Mutations in a minibinder designed against a Brucellaceae barstar domain protein

The binder covered a largely helical surface of a barstar (barnase inhibitor) domain-containing protein from Brucellaceae, where two tryptophans lay among aspartates and leucines beside a polar loop. The 63-residue binder met this surface with two helices and their connecting loop.

Target sequence: MLPVYEIDCTGIENPDDLWRRYLSAVPAQDPESFGYTLDSFWDAVQWQGPGWPGECELVFRNTEALAQLKTRGGQPFLDAFRRLVADTDLVTIRLA

Starting binder sequence: MKLTPEELLAEYRREMRAIFLFFYANHPGFSVEDPDAPGNEPYAVYEAIRQAAKAELDRRLAQ

Structure prediction before any mutation:
């Protein structure tokens, strides 16, 4: 049975808060090398780069808190996040 | 030499990570955040490589 890690997004006001909560909730490999971006998260969960949580299910809860966040290009952060989590092969990621 | 499914997955991941990091290091605008953003034109090449590599992995796993 694979571990399930829950990341509560309540009260997040910027993407850095999201990544801090992620690193607090999972046993990330080499967390000091994690880059605090969606690119770093993709490297971690898809390619086993820094931040890799092991084979698991990740559940991001209360993701409506992320609705106002923007990417560096000004697009809704949550749309970019949803697109990436749909493509992961090793880690099952659910947004609740 | 014939690889196990686990070895095929490991090879795929290692190779694709190297390509991802190469694009990231050599194209300042490269990012997975906004595939269509100005300056992120290399993303389409990276994604095409990834899709082709995934298709080849799936083919080898089915053997």
């Amino acid at each position: 049975m694979l571990p399930v890690y829950e990341i509560d997004c309540t009260g997040i006001e910027n993407p850095d808060d999201l990544w801090r909560r992620y690193l607090s909730a999972v046993p990330a490999q080499d967390p000091e090398s994690f880059g605090y971006t969606l690119d770093s998260f993709w490297d971690a969960v898809q390619w086993q780069g820094p931040g890799w949580p092991g084979e698991c299910e990740l559940v991001f809860r209360n993701t409506e808190a992320l609705a106002q966040l923007k990417t560096r290009g000004g697009q809704p952060f949550l749309d970019a996040f949803r697109r990436l989590v749909a493509d992961t092969d090793l880690v099952t990621i659910r947004l609740a | 030499m014939k690889l196990t499914p686990e070895e095929l997955l490991a090879e795929y991941r290692r190779e694709m990570r190297a390509i991802f990091l190469f694009f990231y290091a050599n194209h300042p605008g490269f990012s997975v955040e906004d595939p269509d953003a100005p300056g992120n034109e290399p993303y389409a090449v990276y994604e095409a490589i990834r899709q082709a590599a995934k298709a080849e992995l799936d083919r080898r796993l089915a053997q």

All structures and outcomes were computed predictions, and none was measured experimentally. Each mutant was made from, and compared with, the incumbent, the best design at that point. Its mutations were carried forward only where stated. Mutated residues belong to the binder, and their contact partners to the target.

1. Arg50Trp replaced a second-helix arginine that lay against target Trp42 and Trp47 and formed a salt bridge with Asp87. Relative to the incumbent, it strengthened the predicted association and was retained. The indole touched all three residues, suggesting that broad aromatic packing outweighed the lost charge pair.

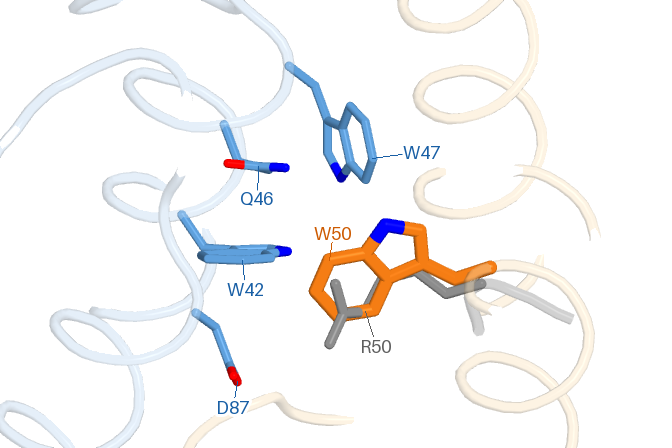
Arg50Trp, with the old side chain gray, the new one orange, and target Trp42, Gln46, Trp47 and Asp87 blue. Throughout, dashed lines are the polar contacts of just the one model drawn; the discussion ignores those that don't recur across predictions.

2. Ile19Val shortened a first-helix residue with no persistent target contact. Carrying it, the binder formed a modelled interaction that roughly matched the incumbent's. Valine also stayed clear of the target, which probably explained the indifference.

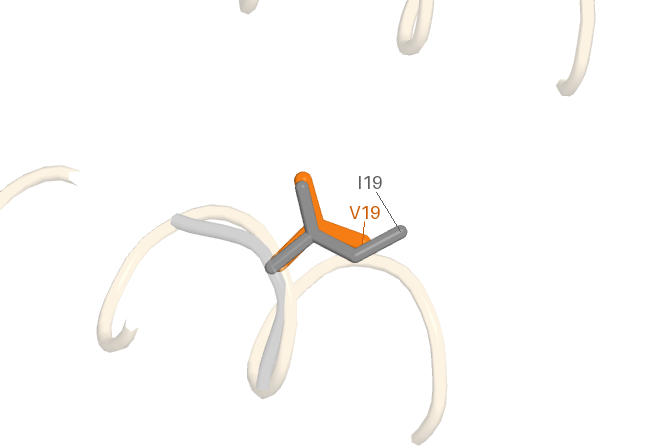
Ile19Val, with no target residue near enough to be drawn.

3. Tyr46Phe removed the hydroxyl from a second-helix tyrosine hydrogen-bonded to target Trp42. Following this mutation, the target was expected to be bound far worse than by the incumbent. Phenylalanine found no stable partner, while binder Tyr12 lost target Trp47 and binder Asp34 lost target Thr71. In this background, the hydroxyl may have helped to seat the binder.

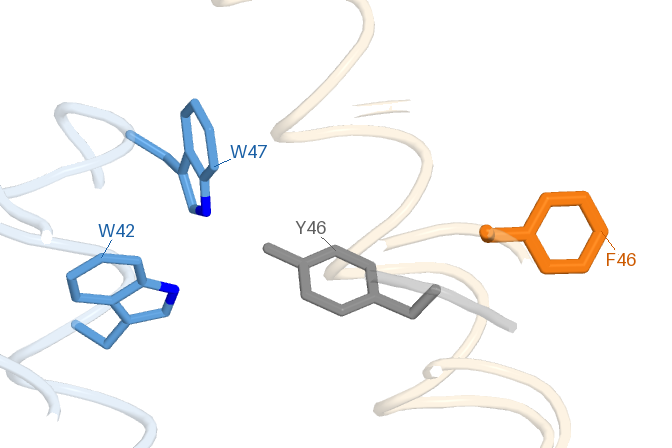
Tyr46Phe beside target Trp42 and Trp47.

4. Tyr12Ile replaced a first-helix ring resting on target Trp47. The change seemed to hurt predicted binding. Isoleucine made no lasting contact, and binder Tyr46 and Trp50 both lost target Trp42, although binder Arg13 gained a salt bridge to Asp89. The shorter side chain probably could not reach Trp47.

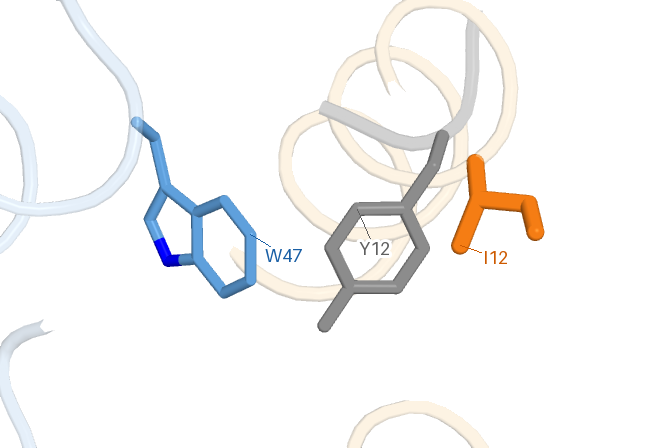
Tyr12Ile beside target Trp47.

5. Glu15Asp+Val32Ile+Glu47Asn changed two helical residues without persistent contacts and a loop valine nestled against target Leu38, Asp39, Trp42 and Leu84. The computed grip tightened, and all three mutations were retained. Ile32 kept the backbone hydrogen bonds to Asp39 and Arg83 and the packing except at Leu84, while binder Phe20 gained contact with Asp39. Binder Asp15 and Asn47 remained unengaged. Isoleucine may have fitted better, but its contribution was not isolated.

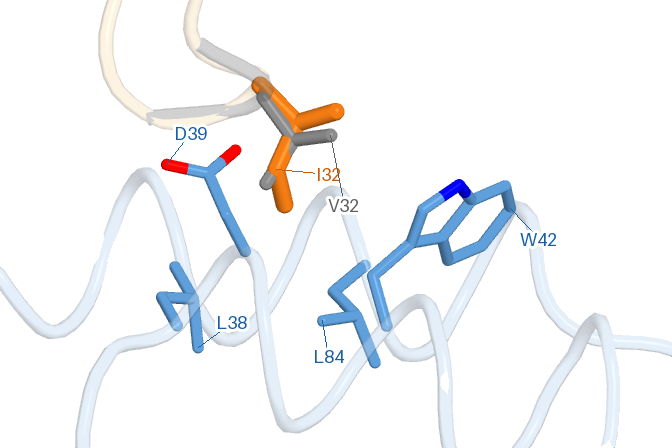
Val32Ile among target Leu38, Asp39, Trp42 and Leu84.

6. Arg13Lys+Tyr24Phe+Ser31Thr altered a first-helix arginine touching target Trp47 and Leu90, a first-helix tyrosine touching Asp39, and a loop serine hydrogen-bonded to Asp39. Together they weakened the predicted association relative to the incumbent. Each replacement kept those contacts, but binder Phe20 lost Asp39 and binder Tyr46 lost its bond to Trp42. Small shifts in fit were a possible cause, attributable to no single mutation.

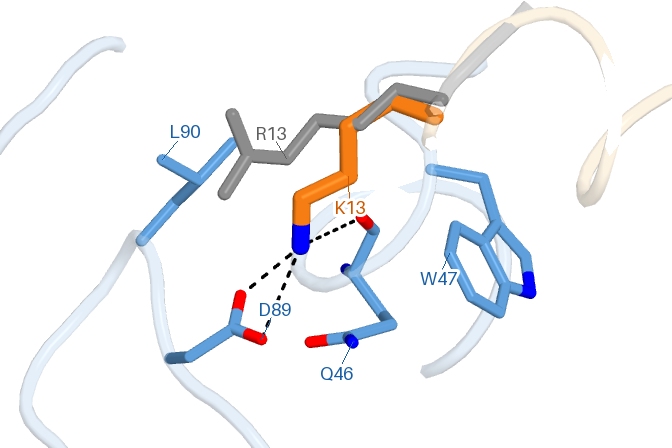
Arg13Lys near target Gln46, Trp47, Asp89 and Leu90.

7. Arg17Glu reversed the charge of a first-helix residue that formed a salt bridge with target Asp43 and touched Trp47 and Gly49. This mutant's modelled interaction was weaker than the incumbent's. Glutamate still lay against Asp43 and Trp47, so attraction to the aspartate had presumably become repulsion.

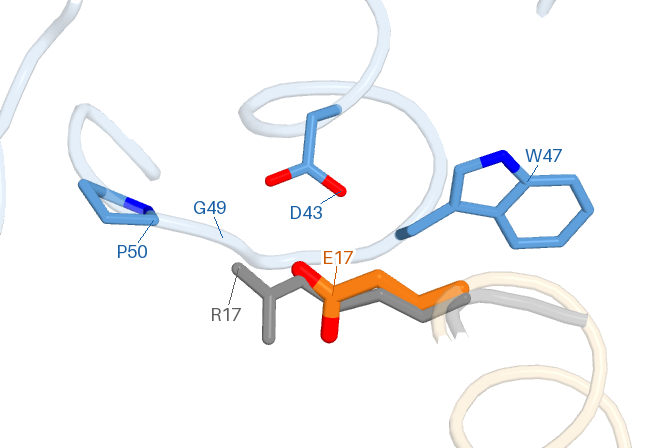
Arg17Glu near target Asp43, Trp47, Gly49 and Pro50.

8. Asp34Leu replaced a loop aspartate that hydrogen-bonded to target Thr71 and the Gly73 backbone and touched Gln75. After the change, the target was predicted to be bound far worse. Leucine kept only Gln75, and neighbouring binder Glu33 lost its bond to the Arg72 backbone. A nonpolar side chain apparently could not fasten the two loops together.

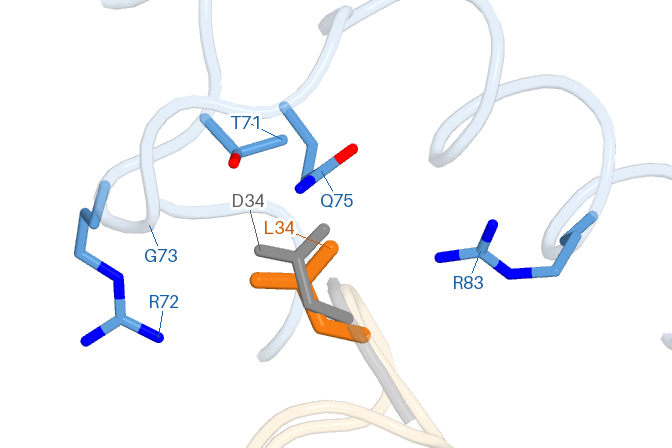
Asp34Leu near target Thr71, Arg72, Gly73 and Gln75.

9. Tyr24Glu replaced the first-helix ring lying against target Asp39. It appeared to harm computed binding. The packing disappeared, and both Glu24 and binder Glu33 lay near Asp39, probably crowding too much negative charge together.

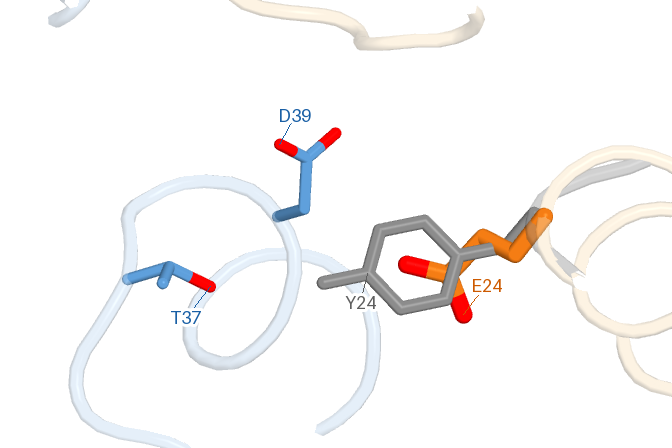
Tyr24Glu beside target Thr37 and Asp39.

10. Ile32Leu moved the branch point of the loop side chain touching target Leu38, Asp39 and Trp42. The predicted grip loosened. Leucine preserved the backbone hydrogen bonds but packed only against Trp42, suggesting that the site suited the β-branched shape of valine and isoleucine.

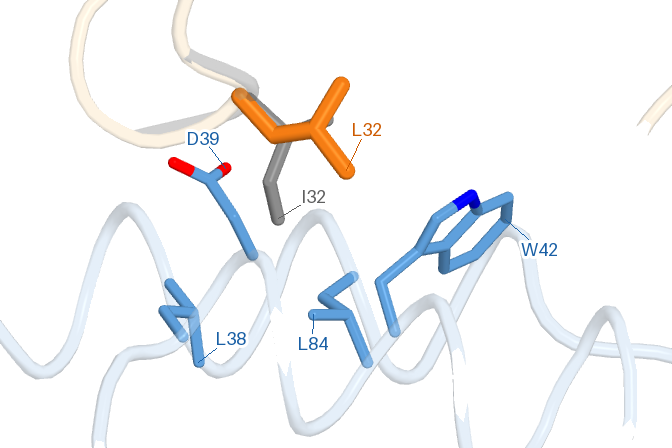
Ile32Leu among target Leu38, Asp39, Trp42 and Leu84.

11. Met16Leu exchanged a first-helix methionine in contact with target Trp47. Compared with the incumbent, it weakened the modelled association. Leucine still touched Trp47, but binder Arg17 packed less against Asp43 and binder Asp34 lost Gln75, while binder Lys54 gained a salt bridge to Asp89. Flexible methionine may have fitted the indole better, although the local contacts did not explain the difference.

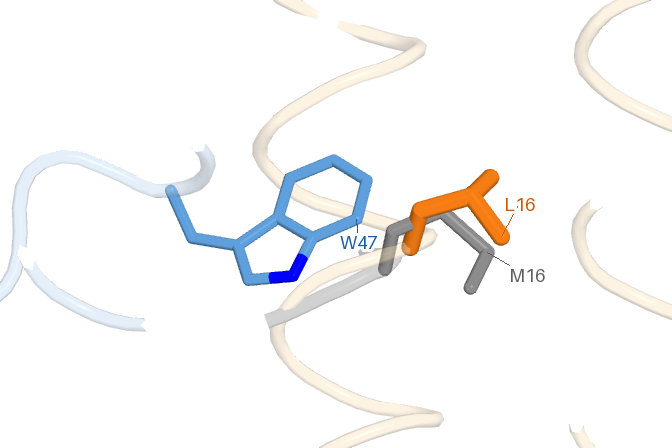
Met16Leu beside target Trp47.

12. Trp50Lys replaced the second-helix indole spanning target Trp42, Trp47 and Asp87. With lysine, the binder formed a weaker predicted interaction than the incumbent. A salt bridge to Asp87 appeared but seemingly did not compensate for losing both target tryptophans.

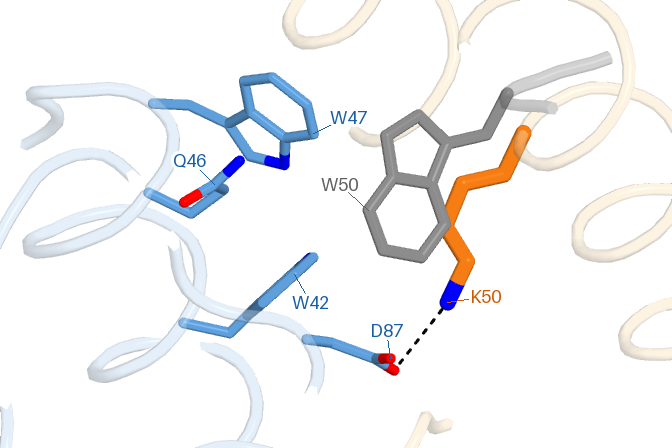
Trp50Lys near target Trp42, Gln46, Trp47 and Asp87.

13. Trp50Tyr put a smaller ring in place of the same indole against target Trp42, Trp47 and Asp87. The target was then expected to be bound worse than by the incumbent. Tyrosine touched both tryptophans and hydrogen-bonded to target Gln46 but missed Asp87, and binder Tyr46 lost its bond to Trp42. The breadth of the indole probably mattered beyond aromaticity alone.

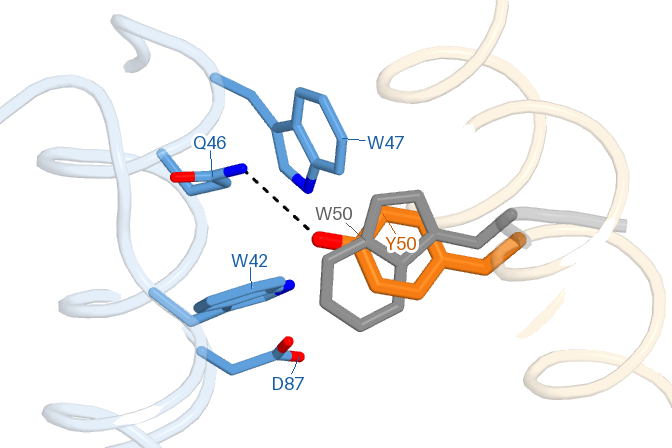
Trp50Tyr near target Trp42, Gln46, Trp47 and Asp87.

14. Tyr46Phe again removed the hydroxyl bonded to target Trp42, now in an incumbent carrying Glu15Asp+Val32Ile+Glu47Asn. It seemed to help predicted binding and was retained. Unlike in mutant 3, the phenyl ring settled against Trp42. The intervening mutations may have allowed packing to replace the hydrogen bond, although which of them mattered was unresolved.

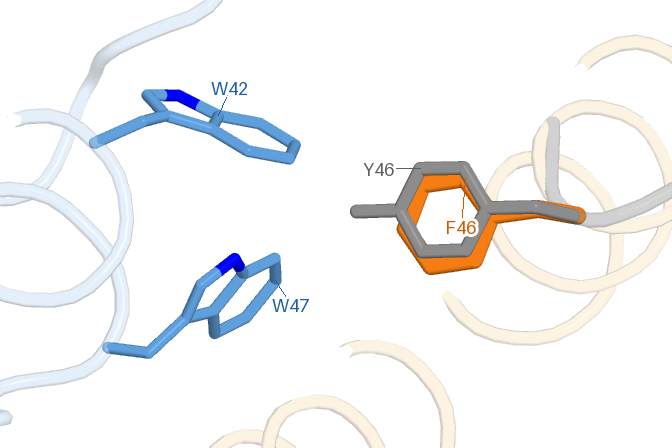
Tyr46Phe beside target Trp42 and Trp47.

15. Ile32Leu was repeated in the Phe46 incumbent, where isoleucine touched target Leu38, Asp39, Trp42 and Leu84. The modelled grip again loosened. Leucine gained a backbone hydrogen bond to Arg83 but lost Leu38 and Leu84, supporting the inference that side-chain shape mattered here.

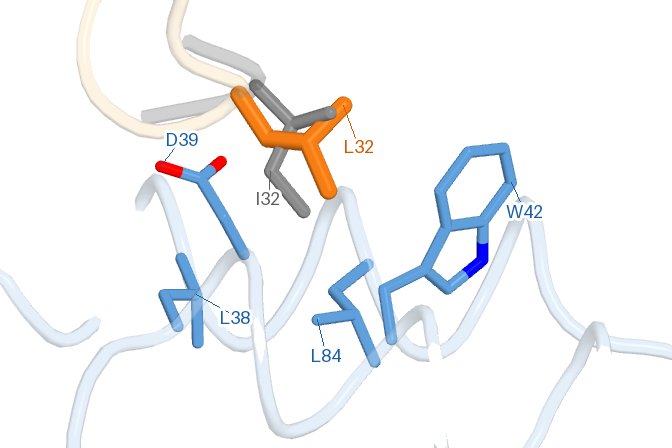
Ile32Leu among target Leu38, Asp39, Trp42 and Leu84.

16. Tyr24Phe+Ser31Thr+Glu33Gln altered the tyrosine on target Asp39, the serine now hydrogen-bonded to Asp39 and Arg72, and a loop glutamate that held Arg72 by a salt bridge and a bond to its backbone. The combination greatly weakened the predicted association relative to the incumbent. All three new residues contacted Asp39, but none engaged Arg72. That loss plausibly outweighed the relief of repulsion between binder Glu33 and target Asp39, although none of these mutations was tested alone.

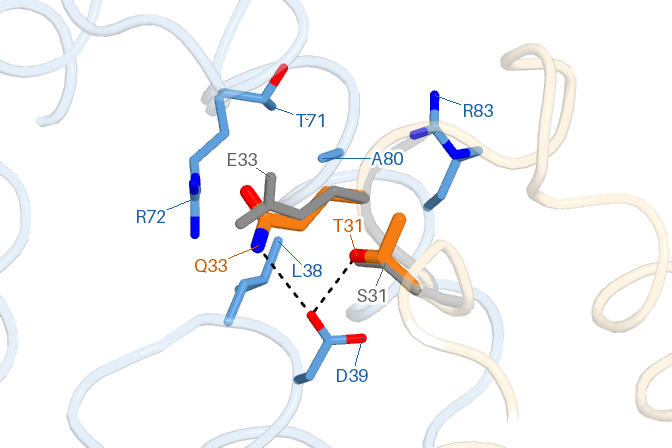
Ser31Thr+Glu33Gln near target Leu38, Asp39, Thr71, Arg72 and Arg83.

17. Leu21Arg replaced a first-helix leucine that only grazed target Asp43. Carrying it, the binder formed a far weaker computed interaction than the incumbent. Arginine gained a salt bridge to Asp43 and a hydrogen bond to the Trp47 backbone, but binder Tyr12 and Arg13 both lost Trp47. The new polar contacts may have drawn the helix away from its packing.

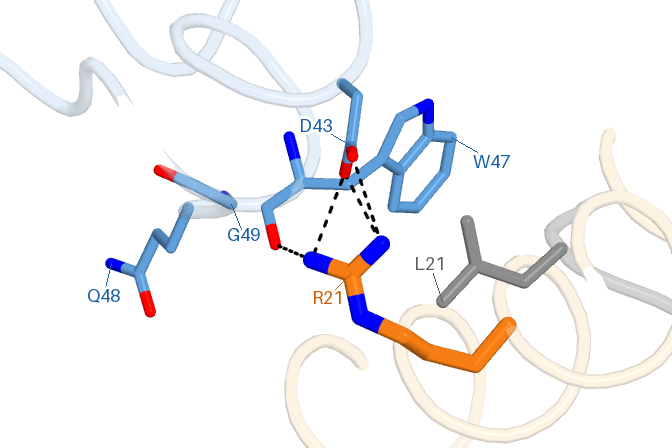
Leu21Arg near target Asp43, Trp47, Gln48 and Gly49.

The best design was mutant 14, which carried Glu15Asp+Val32Ile+Tyr46Phe+Glu47Asn+Arg50Trp and was predicted to bind far better than the starting design.

Final binder sequence: MKLTPEELLAEYRRDMRAIFLFFYANHPGFSIEDPDAPGNEPYAVFNAIWQAAKAELDRRLAQ

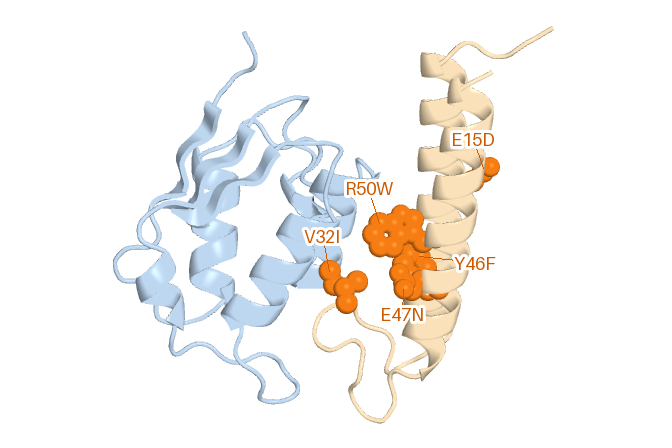
The final complex, with the target pale blue, the binder pale orange, and side chains that differ from the start as orange spheres.

Overall, the predictions favored broad coverage of the target's two interface tryptophans. Binder Tyr12, Arg13, Met16 and Arg17 lined Trp47, Ile32 and Phe46 met Trp42, and Phe20 and Trp50 touched both. The preferred side chains were a large indole at binder position 50, a ring at 12, methionine over leucine at 16, and a β-branched residue at 32. Phenylalanine at 46 was favored only in the background where it packed against Trp42.

Around this core, the predictions favored matched polar contacts: binder Arg17 with target Asp43, binder Ser31 and Glu33 with target Arg72, and binder Asp34 with target Thr71. They disfavored acidic residues at binder positions 17 and 24, which faced target aspartates, and leucine at 32 or 34. They also disfavored new salt bridges that came at the expense of tryptophan packing, as with lysine at 50 or arginine at 21.